The binder covered a patch of helices and loops on an ATP-binding cassette domain-containing protein from Gammaproteobacteria. Two neighbouring phenylalanines lay on one loop, a stretch of valine, leucine and proline supplied more nonpolar surface, and charged and polar side chains were interspersed among them.

Target sequence: VQLALLSTRYNQAKSAMTIIEQLMSMPLEQEDGKRYIHRPIIKGKIEFDDVTFSYPNATQPALKNINFTINPGEKVAIIGRIGSGKTSLERILMGLYQPQQGSVRIDDTDINQLNNIDIRRNIGCVPQDITLFFGSIRDNIVLGRPLATDKEILLAAERAGVTAFTQHDTAGLEKQIGEGGQALSGGQRQAIAIARAFLSQPPVLIMDEPTSSMDNRSEMYIKQQLRQMKQDETLILITHKTGMLDVVDRLIVMEHGNIVADGPKEQVLQTLRNGNINQVSINT

Starting minibinder, 93 residues: DERWLRGEGLSPEELEEFQEHLRKAFEKQVPDYRKLVEIHFPTEESFEVLERWKEDIYEVVKRVRSELEFNREYSKHFRKFLRELKEIHRRNQ

Computed backbone of the complex, before any changes:
Amino acid sequence: VQLALLSTRYNQAKSAMTIIEQLMSMPLEQEDGKRYIHRPIIKGKIEFDDVTFSYPNATQPALKNINFTINPGEKVAIIGRIGSGKTSLERILMGLYQPQQGSVRIDDTDINQLNNIDIRRNIGCVPQDITLFFGSIRDNIVLGRPLATDKEILLAAERAGVTAFTQHDTAGLEKQIGEGGQALSGGQRQAIAIARAFLSQPPVLIMDEPTSSMDNRSEMYIKQQLRQMKQDETLILITHKTGMLDVVDRLIVMEHGNIVADGPKEQVLQTLRNGNINQVSINT
Amino acid sequence: DERWLRGEGLSPEELEEFQEHLRKAFEKQVPDYRKLVEIHFPTEESFEVLERWKEDIYEVVKRVRSELEFNREYSKHFRKFLRELKEIHRRNQ
């Protein structure tokens, strides 16, 4: 009982640190005392080629023979019930886990051959579990791109809806995290994470349930901002909310670690409606 | 804890416990800041700035009496830290 609880807390802390390191970006470059600057250009083609993956100590695979290609500029949603494997795809793409079978490629190069620094510079991520750091809201947003100007920071905050809740406070973006004894709401935390990701201006943006704690008005605002993404920018939206699907053109549907549908949004939605998906884990 | 937030009613012993909590919480975030410097400001001078900033934050921890005070002081030092890194970056262009 207590041993199982302790193990769970340790694994959660370890996972959070790993995700932060990859999102903030780089392994230590100083293994031999040398520094490297590495800036590959990516277009954003993503391939999962016959990928099978199980978590350590799992009795069943989380992903089973996963095959798909996302071309640069596509706006794609990955949908499914809890436990369908959709977050596992994200974790493998971000380099948190290695599949036991198959390969994952970015721009035709296997990710296990890519420097994690280059992956992180080019793939922005709004994770499900959001970490906020000491300091102000502004300090938390700037972590997405520390060289950004004040104008760029403000624009990212506006696009993410952060200014909607800071504009009525005299401190604005300088408001301290936890100031006044109040925790930020889940939706406010999500907005700050989205601002951080927008500030990084990545060619590929992955968002894991980015509006799950937002009201309908805030969600509608984020949808409008996502619709303004450039044609060469790739969006991978992991969600179970049908309202978010307005911003994508393609749906990949997952069930029990398998892809059960993949195609143009309207075709997949019609298949889901005809197949009574609420009674099968691929329904919404 | 509301008392930690505003620093009201803390005994000397409770204040030390609060300050130790802050120190440990900051230490957990240090690797993330080291990575940030490694990625965006990869020079020995920038790592020296990081080390000085860490020392400044540890000194802040020793003197603050509340979470609100810590956050304000932290933000000031963080802004200075970023400013120094940006200046080094500019000179190396």
């Amino acid at each position: 009982v207590q041993l199982a609880l302790l193990s769970t807390r340790y694994n959660q802390a370890k996972s959070a640190m790993t995700i932060i390191e990859q999102l903030m970006s780089m392994p230590l470059e100083q293994e031999d005392g040398k520094r490297y600057i590495h800036r590959p250009i990516i277009k954003g083609k993503i391939e999962f080629d016959d990928v099978t993956f199980s978590y350590p100590n799992a009795t069943q695979p989380a992903l089973k023979n996963i095959n798909f290609t996302i071309n640069p500029g596509e706006k794609v949603a990955i949908i499914g019930r809890i436990g369908s494997g959709k977050t596992s795809l994200e974790r493998i793409l971000m380099g948190l886990y290695q599949p036991q079978q198959g390969s994952v490629r970015i721009d035709d190069t296997d990710i296990n051959q890519l420097n994690n620094i280059d992956i992180r510079r080019n793939i922005g991520c709004v994770p499900q579990d959001i970490t906020l750091f000491f300091g102000s809201i502004r300090d938390n947003i700037v972590l997405g791109r520390p060289l950004a100007t004040d104008k760029e920071i403000l624009l990212a905050a506006e696009r993410a809806g952060v200014t909607a809740f800071t504009q009525h406070d005299t401190a604005g973006l300088e408001k301290q995290i936890g100031e006044g004894g109040q925790a930020l709401s889940g939706g406010q935390r999500q907005a700050i994470a989205i601002a951080r990701a927008f500030l990084s201006q990545p060619p590929v943006l992955i968002m894991d349930e980015p509006t799950s704690s937002m009201d309908n008005r805030s969600e509608m605002y984020i949808k409008q901002q996502l619709r303004q993404m450039k044609q060469d920018e790739t969006l991978i939206l992991i969600t179970h909310k049908t309202g978010m699907l307005d911003v994508v053109d393609r749906l990949i549907v997952m069930e029990h670690g398998n892809i059960v549908a993949d195609g143009p949004k309207e075709q997949v939605l019609q298949t889901l409606r005809n197949g009574n998906i609420n009674q099968v884990s691929i329904n919404t | 804890d509301e008392r930690w937030l505003r620093g009201e009613g803390l005994s000397p012993e409770e204040l030390e416990e609060f300050q130790e909590h802050l120190r440990k919480a900051f230490e957990k975030q240090v690797p993330d800041y080291r990575k940030l410097v490694e990625i965006h400001f990869p020079t020995e001078e920038s790592f020296e700035v990081l080390e000085r900033w860490k020392e400044d934050i540890y000194e802040v921890v020793k003197r603050v009496r509340s979470e609100l005070e810590f956050n304000r002081e932290y933000s000031k030092h963080f802004r200075k830290f970023l400013r120094e890194l940006k200046e080094i970056h500019r000179r190396n262009q």

All structures and binding outcomes here were computed predictions, not measurements.

At the start, binder helix 2 lay against target Phe133, Phe134, Leu143 and Pro146. Helix 4 touched target Phe134, Val142 and Leu147 and made polar bonds around Asp139. Each mutant was built on the running best, initially this design, and compared with it.

The first mutant, Asp32Arg, changed a helix 2 aspartate that rested against target Phe133. For binding to the target, the change was predicted to be strongly detrimental, and it was dropped. The binder could no longer be placed with confidence, so there were no new contacts to read. A long, positively charged side chain may have been a poor partner for this nonpolar spot.

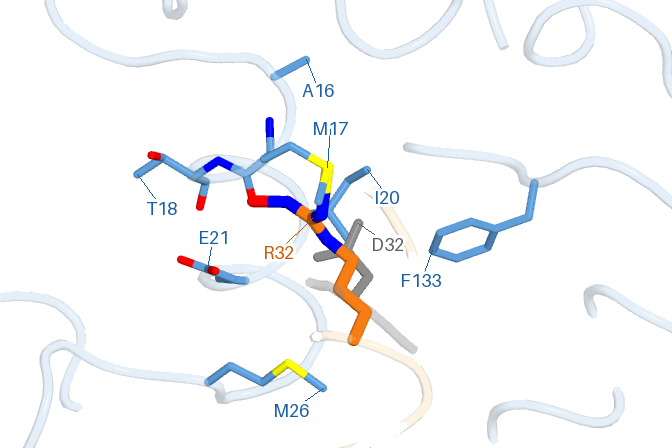
Asp32Arg near target Met17, Ile20, Glu21 and Phe133, with the old side chain gray, the new one orange and target residues blue. Dashes in these pictures mark polar contacts in a single prediction; the discussion ignores those that don't recur across predictions.

Tyr74His changed a helix 4 tyrosine that leaned on target Phe134. Placed in the running best, it shifted predicted binding very unfavorably, and the starting design stayed. No reliable pose emerged. Histidine is smaller and more polar than tyrosine, so in this background it may have covered the target's ring too poorly.

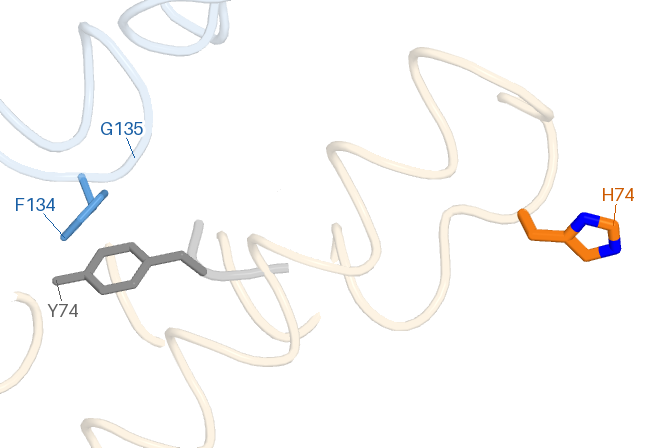
Tyr74His laid onto the earlier design's pose, beside target Phe134 and Gly135.

Asp32Phe returned to the helix 2 aspartate beside target Phe133. With this change, predicted affinity increased greatly, and the mutant became the running best. The new ring touched target Met24 and Leu143 as well as Phe133, although binder Lys86 lost its hydrogen bond to the backbone of target Pro146. Burying a charge costs favorable interactions with water, whereas burying a phenyl ring among nonpolar groups is rewarded. That probably explained why phenylalanine outdid both aspartate and arginine.

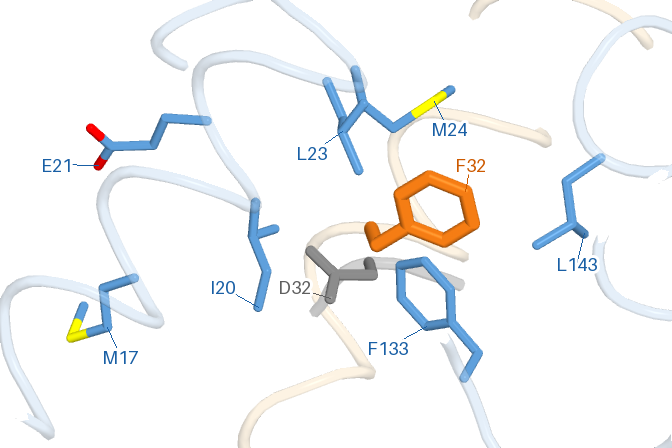
Asp32Phe among target Ile20, Met24, Phe133 and Leu143.

Glu38Met/Ser75Glu altered two helices. Binder Glu38, in helix 2, only grazed target Ile117, while Ser75, in helix 4, hydrogen-bonded to target Asp139. The modelled interface was likely far worse than that of the running best, and neither change was kept. The complex had no dependable arrangement. A glutamate at 75 would plausibly have traded a hydrogen bond for repulsion from Asp139, but its effect was not separated from the methionine's.

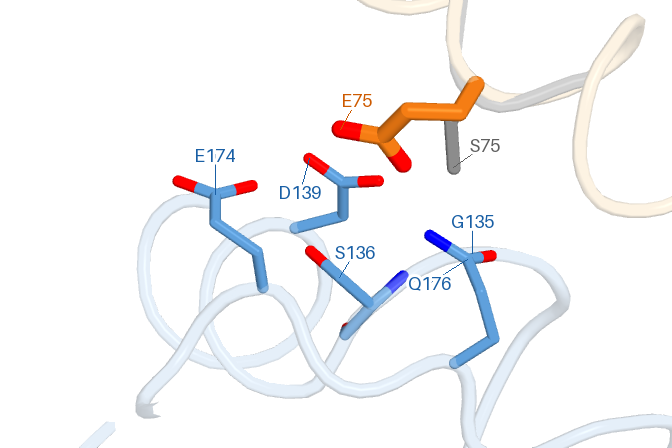
Ser75Glu laid onto the earlier design's pose, near target Ser136, Asp139 and Glu174.

Lys35Glu/Tyr74His changed a helix 2 lysine that touched target Met24 and Met26, along with the helix 4 tyrosine, which now met target Phe134 and Gly135. For predicted binding, the pair was beneficial, and both changes joined Phe32 in the running best. The binder shifted, its Glu35 forming a salt bridge with target Arg120 and its His74 both touching target Phe134 and hydrogen-bonding to that residue's backbone. Binder Leu5 and Glu38 gained contacts with target Gly180 and Ile117, respectively. Binder Asn71 traded packing against target Gln176 for a hydrogen bond to the Gly135 backbone, and binder His21 let go of target Glu179.

Tyr74His had fared badly in the starting design, so its effect may have depended on Phe32, Glu35 or the new pose. Neither member of the pair could be credited alone.

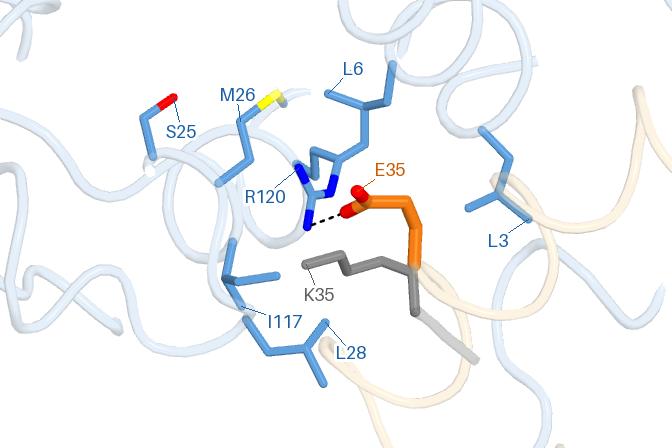
Lys35Glu near target Met26, Ile117 and Arg120.

Phe18Leu/Glu67Lys changed residues in helices 2 and 4, neither in lasting contact with the target. In the running best, the pair left predicted binding about where it was, and it was not adopted. Binder Lys67 formed a salt bridge with target Glu179, which binder His21 also regained. Meanwhile the binder lost the Leu5 contact and the His74 hydrogen bond, so gains and losses may have cancelled.

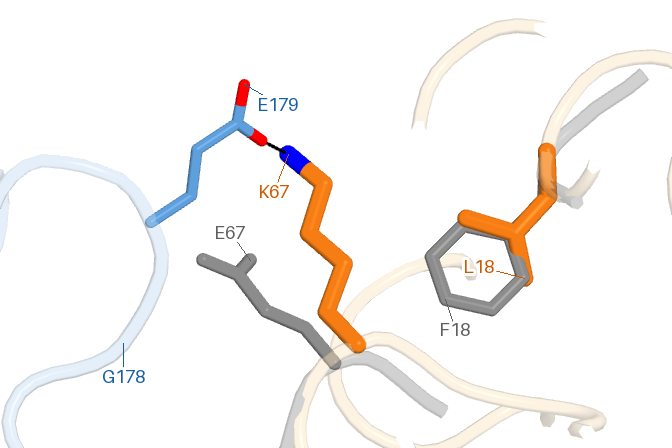
Phe18Leu/Glu67Lys, with target Gly178 and Glu179.

Glu35Val replaced the helix 2 glutamate that paired with target Arg120. Affinity was expected to stay roughly put, and the running best kept its glutamate. Valine lay against target Met24 and Ile117, while binder His21 and Glu67 gained hydrogen bonds to target Glu179 and binder Leu5 lost its contact. The salt bridge thus appeared dispensable, perhaps because nonpolar packing could stand in for it.

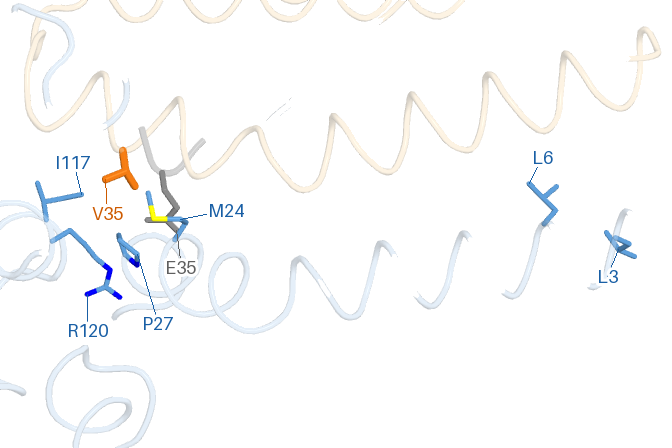
Glu35Val near target Met24, Ile117 and Arg120.

Glu67Lys next appeared alone, at the helix 4 position that had no regular target partner. Its computed interface was likely about equal to that of the running best, which stood. This time the lysine found no stable partner either, so its earlier salt bridge seemed unreliable. Binder Arg79 lost a hydrogen bond to target Ser136 but also moved away from the like charge of target Arg138, possibly an even trade.

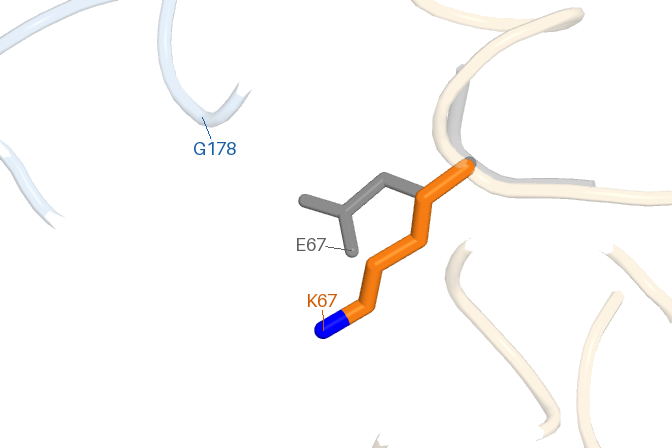
Glu67Lys, with target Gly178.

Asn71Gln lengthened a helix 4 residue that touched target Phe134 and Gly135 and hydrogen-bonded to the Gly135 backbone and to Gln176. The change was predicted to be detrimental to binding and was left behind. Glutamine touched only target Gly178, and the binder moved, regaining the contacts of His21 but losing that of Leu5 and the bond from Arg79 to target Ser136. Both side chains end in an amide, so the likely problem was reach: one extra methylene carried the amide out of register with its partners.

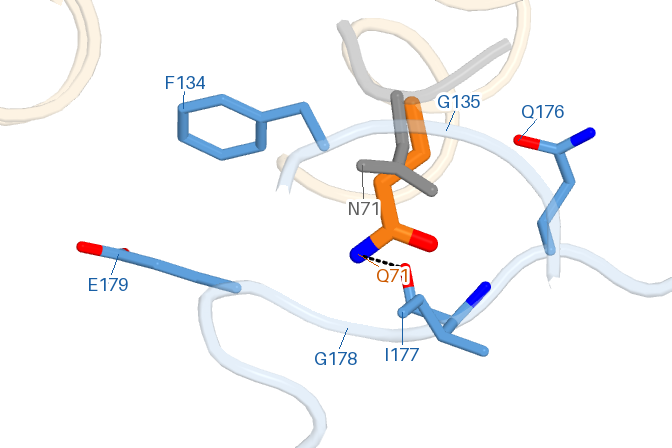
Asn71Gln among target Phe134, Gly135, Gln176 and Gly178.

Leu36Asn/Leu82Tyr changed two binder leucines. Leu36, in helix 2, sat against target Leu143 and Pro146, and Leu82, in helix 4, against target Val142. Introduced into the running best, the pair shifted modelled binding sharply for the worse and was discarded. No trustworthy pose was found. Asparagine may have been too polar for this surface, or tyrosine too bulky, and the mutant could not distinguish the two.

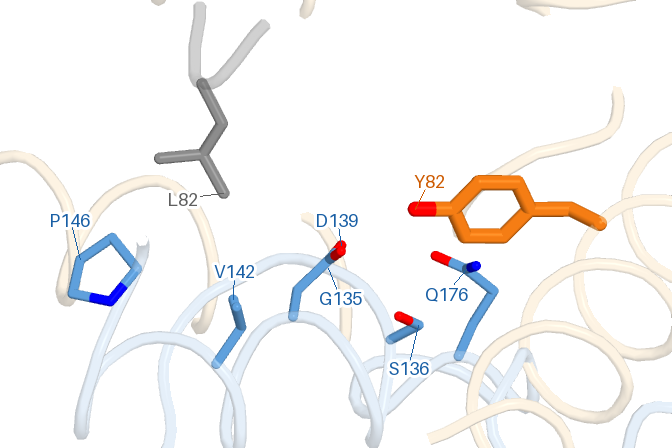
Leu82Tyr laid onto the earlier design's pose, near target Asp139, Val142 and Pro146.

Gln29Arg changed a helix 2 glutamine lying across target Phe133 and Phe134. With arginine there, predicted affinity hardly moved, and the running best was retained. In a shifted pose, arginine kept both ring contacts and added a hydrogen bond to the backbone of target Leu132. Binder His21 bonded to target Glu179, while binder Leu5 left target Gly180. What mattered at 29 was probably the run of methylenes that either side chain could lay against the rings.

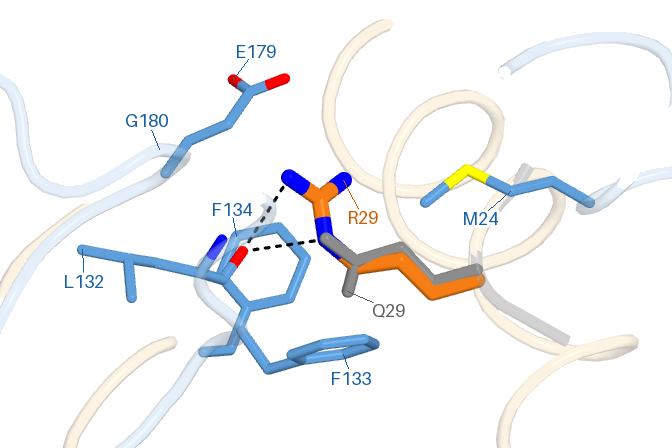
Gln29Arg beside target Leu132, Phe133 and Phe134.

Glu38Tyr/His89Tyr changed the helix 2 glutamate now resting on target Ile117 and a helix 4 histidine resting on target Leu147. The predicted interface was likely much poorer than that of the running best, so both changes were dropped. The binder's placement became uncertain. One or both sites may have lacked room for tyrosine, but there were no contacts to confirm this.

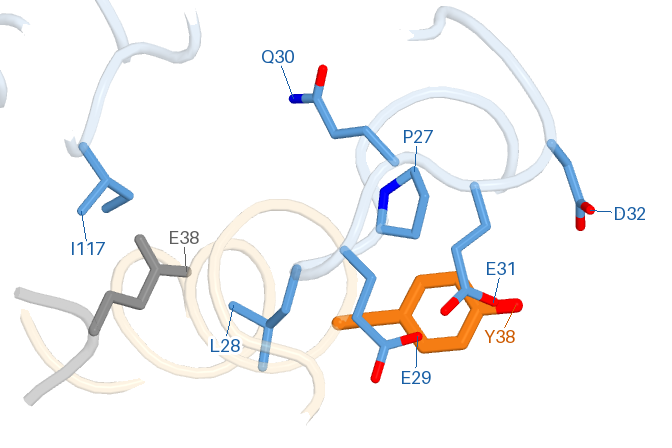
Glu38Tyr laid onto the earlier design's pose, near target Pro27, Leu28 and Ile117.

Phe32Tyr/His40Tyr changed two helix 2 rings, which in the running best touched target Phe133 and Pro146, respectively. For binding, the pair was computed to be about neutral, and it was not carried forward. The pose shifted, with binder Tyr32 still on target Phe133. Binder Tyr40 touched target Arg145 and Pro146 and hydrogen-bonded to the Gly144 backbone. Both positions seemed to tolerate another aromatic ring, presumably because the original contacts survived.

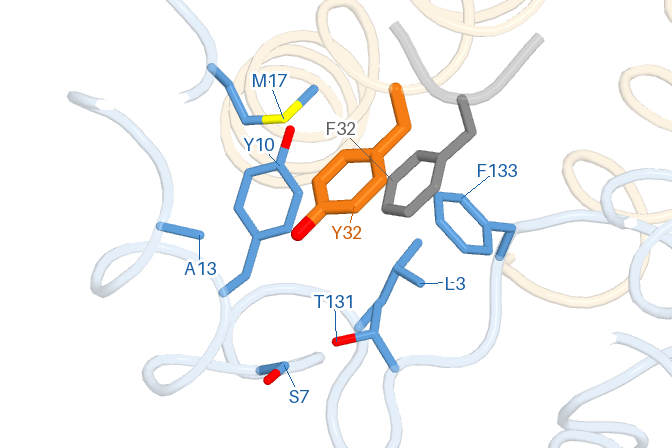
Phe32Tyr near target Met17, Thr131 and Phe133.

Arg34Ile changed a helix 2 arginine with no persistent target contact. Set into the running best, it shifted predicted binding very unfavorably and was not kept. No convincing pose remained, and the contacts did not explain why. One possibility was that a nonpolar, beta-branched residue disturbed the binder's own structure.

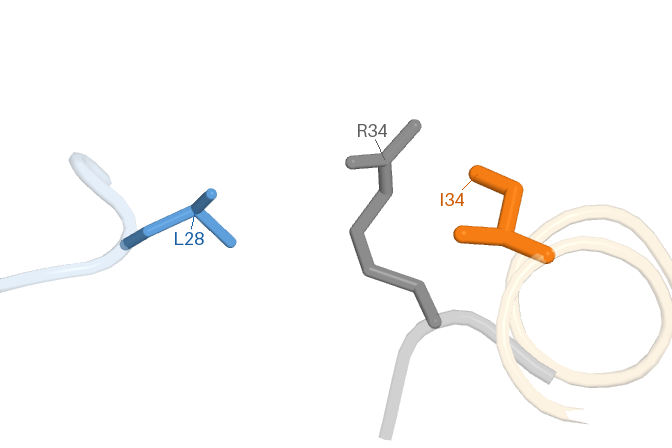
Arg34Ile laid onto the earlier design's pose, with target Leu28.

Glu67Asp shortened the helix 4 glutamate that lacked a consistent target partner. Affinity was predicted to remain much the same, and the running best stood. Aspartate hydrogen-bonded to the backbone of target Glu179 but also approached its negative charge, which may have offset the gain. Binder His21 engaged the same residue, while binder Leu5 lost its contact and Asn71 lost its packing on target Gly135 and its bond to Gln176.

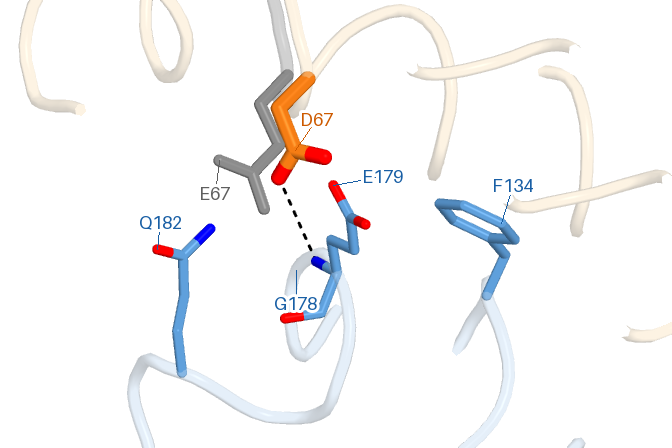
Glu67Asp near target Phe134, Gly178, Glu179 and Gln182.

Arg72Leu/Leu82Lys changed two helix 4 residues, which touched target Gln176 and Val142, respectively. The computed interface was likely far worse than that of the running best, and the pair was set aside. The binder had no well-defined position on the target. A charge against Val142 was a plausible cause, and both mutants that replaced binder Leu82 fared badly, though each carried a second change.

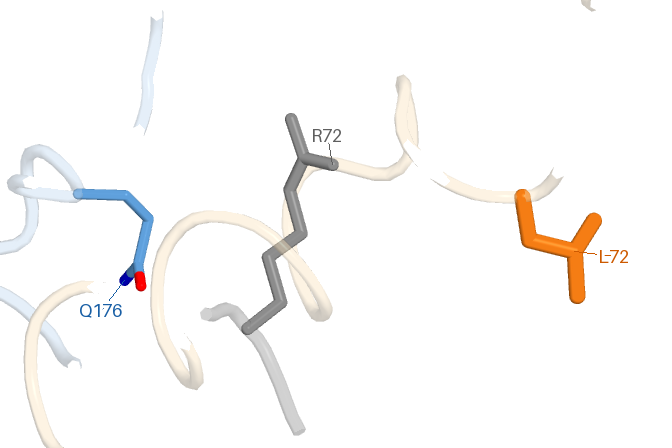
Arg72Leu laid onto the earlier design's pose, beside target Gln176.

The best design overall was Asp32Phe/Lys35Glu/Tyr74His. Its interface was modelled with confidence, and its predicted binding was far better than that of the start.

Final sequence: DERWLRGEGLSPEELEEFQEHLRKAFEKQVPFYRELVEIHFPTEESFEVLERWKEDIYEVVKRVRSELEFNREHSKHFRKFLRELKEIHRRNQ

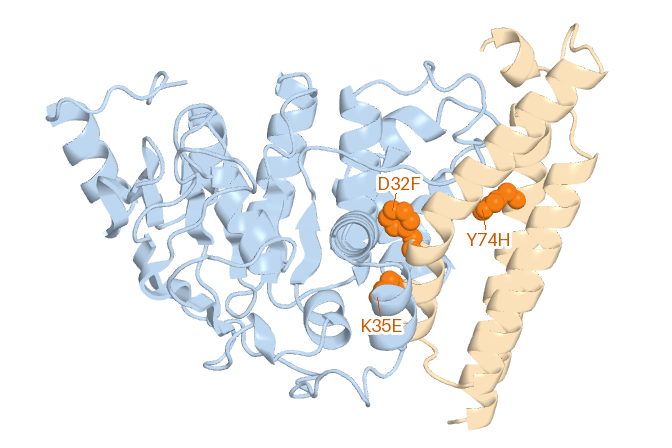
The whole final complex, with the target pale blue, the binder pale orange and the side chains of Asp32Phe/Lys35Glu/Tyr74His as orange spheres.

Taken together, the predictions favored a binder that covered the target's nonpolar surface. The clearest preference was for an aromatic ring at binder position 32, against target Phe133. Binder Ala25, Gln29, Tyr33, Phe70 and His74 completed the cover of the two target phenylalanines, with arginine tolerated at 29 and histidine at 74 favored only in company with other changes. Binder Leu36, Phe41, Phe78 and Leu82 supplied nonpolar side chains for the target stretch from Val142 to Leu147.

Among the polar contacts, the predictions favored the short amide of binder Asn71 beside target Gly135 and Gln176. The best design also kept Ser75 and Arg79 facing target Asp139, although neither was tested alone. Binder position 35 accepted glutamate or valine, and position 67 accepted either charge.

The predictions argued against a charge at binder position 32, a longer amide at 71 and isoleucine at 34. Less firmly, because the evidence came from paired changes, they argued against an acid at 75, polar or charged replacements for the leucines at 36 and 82, and bulky substitutions at 38 or 89.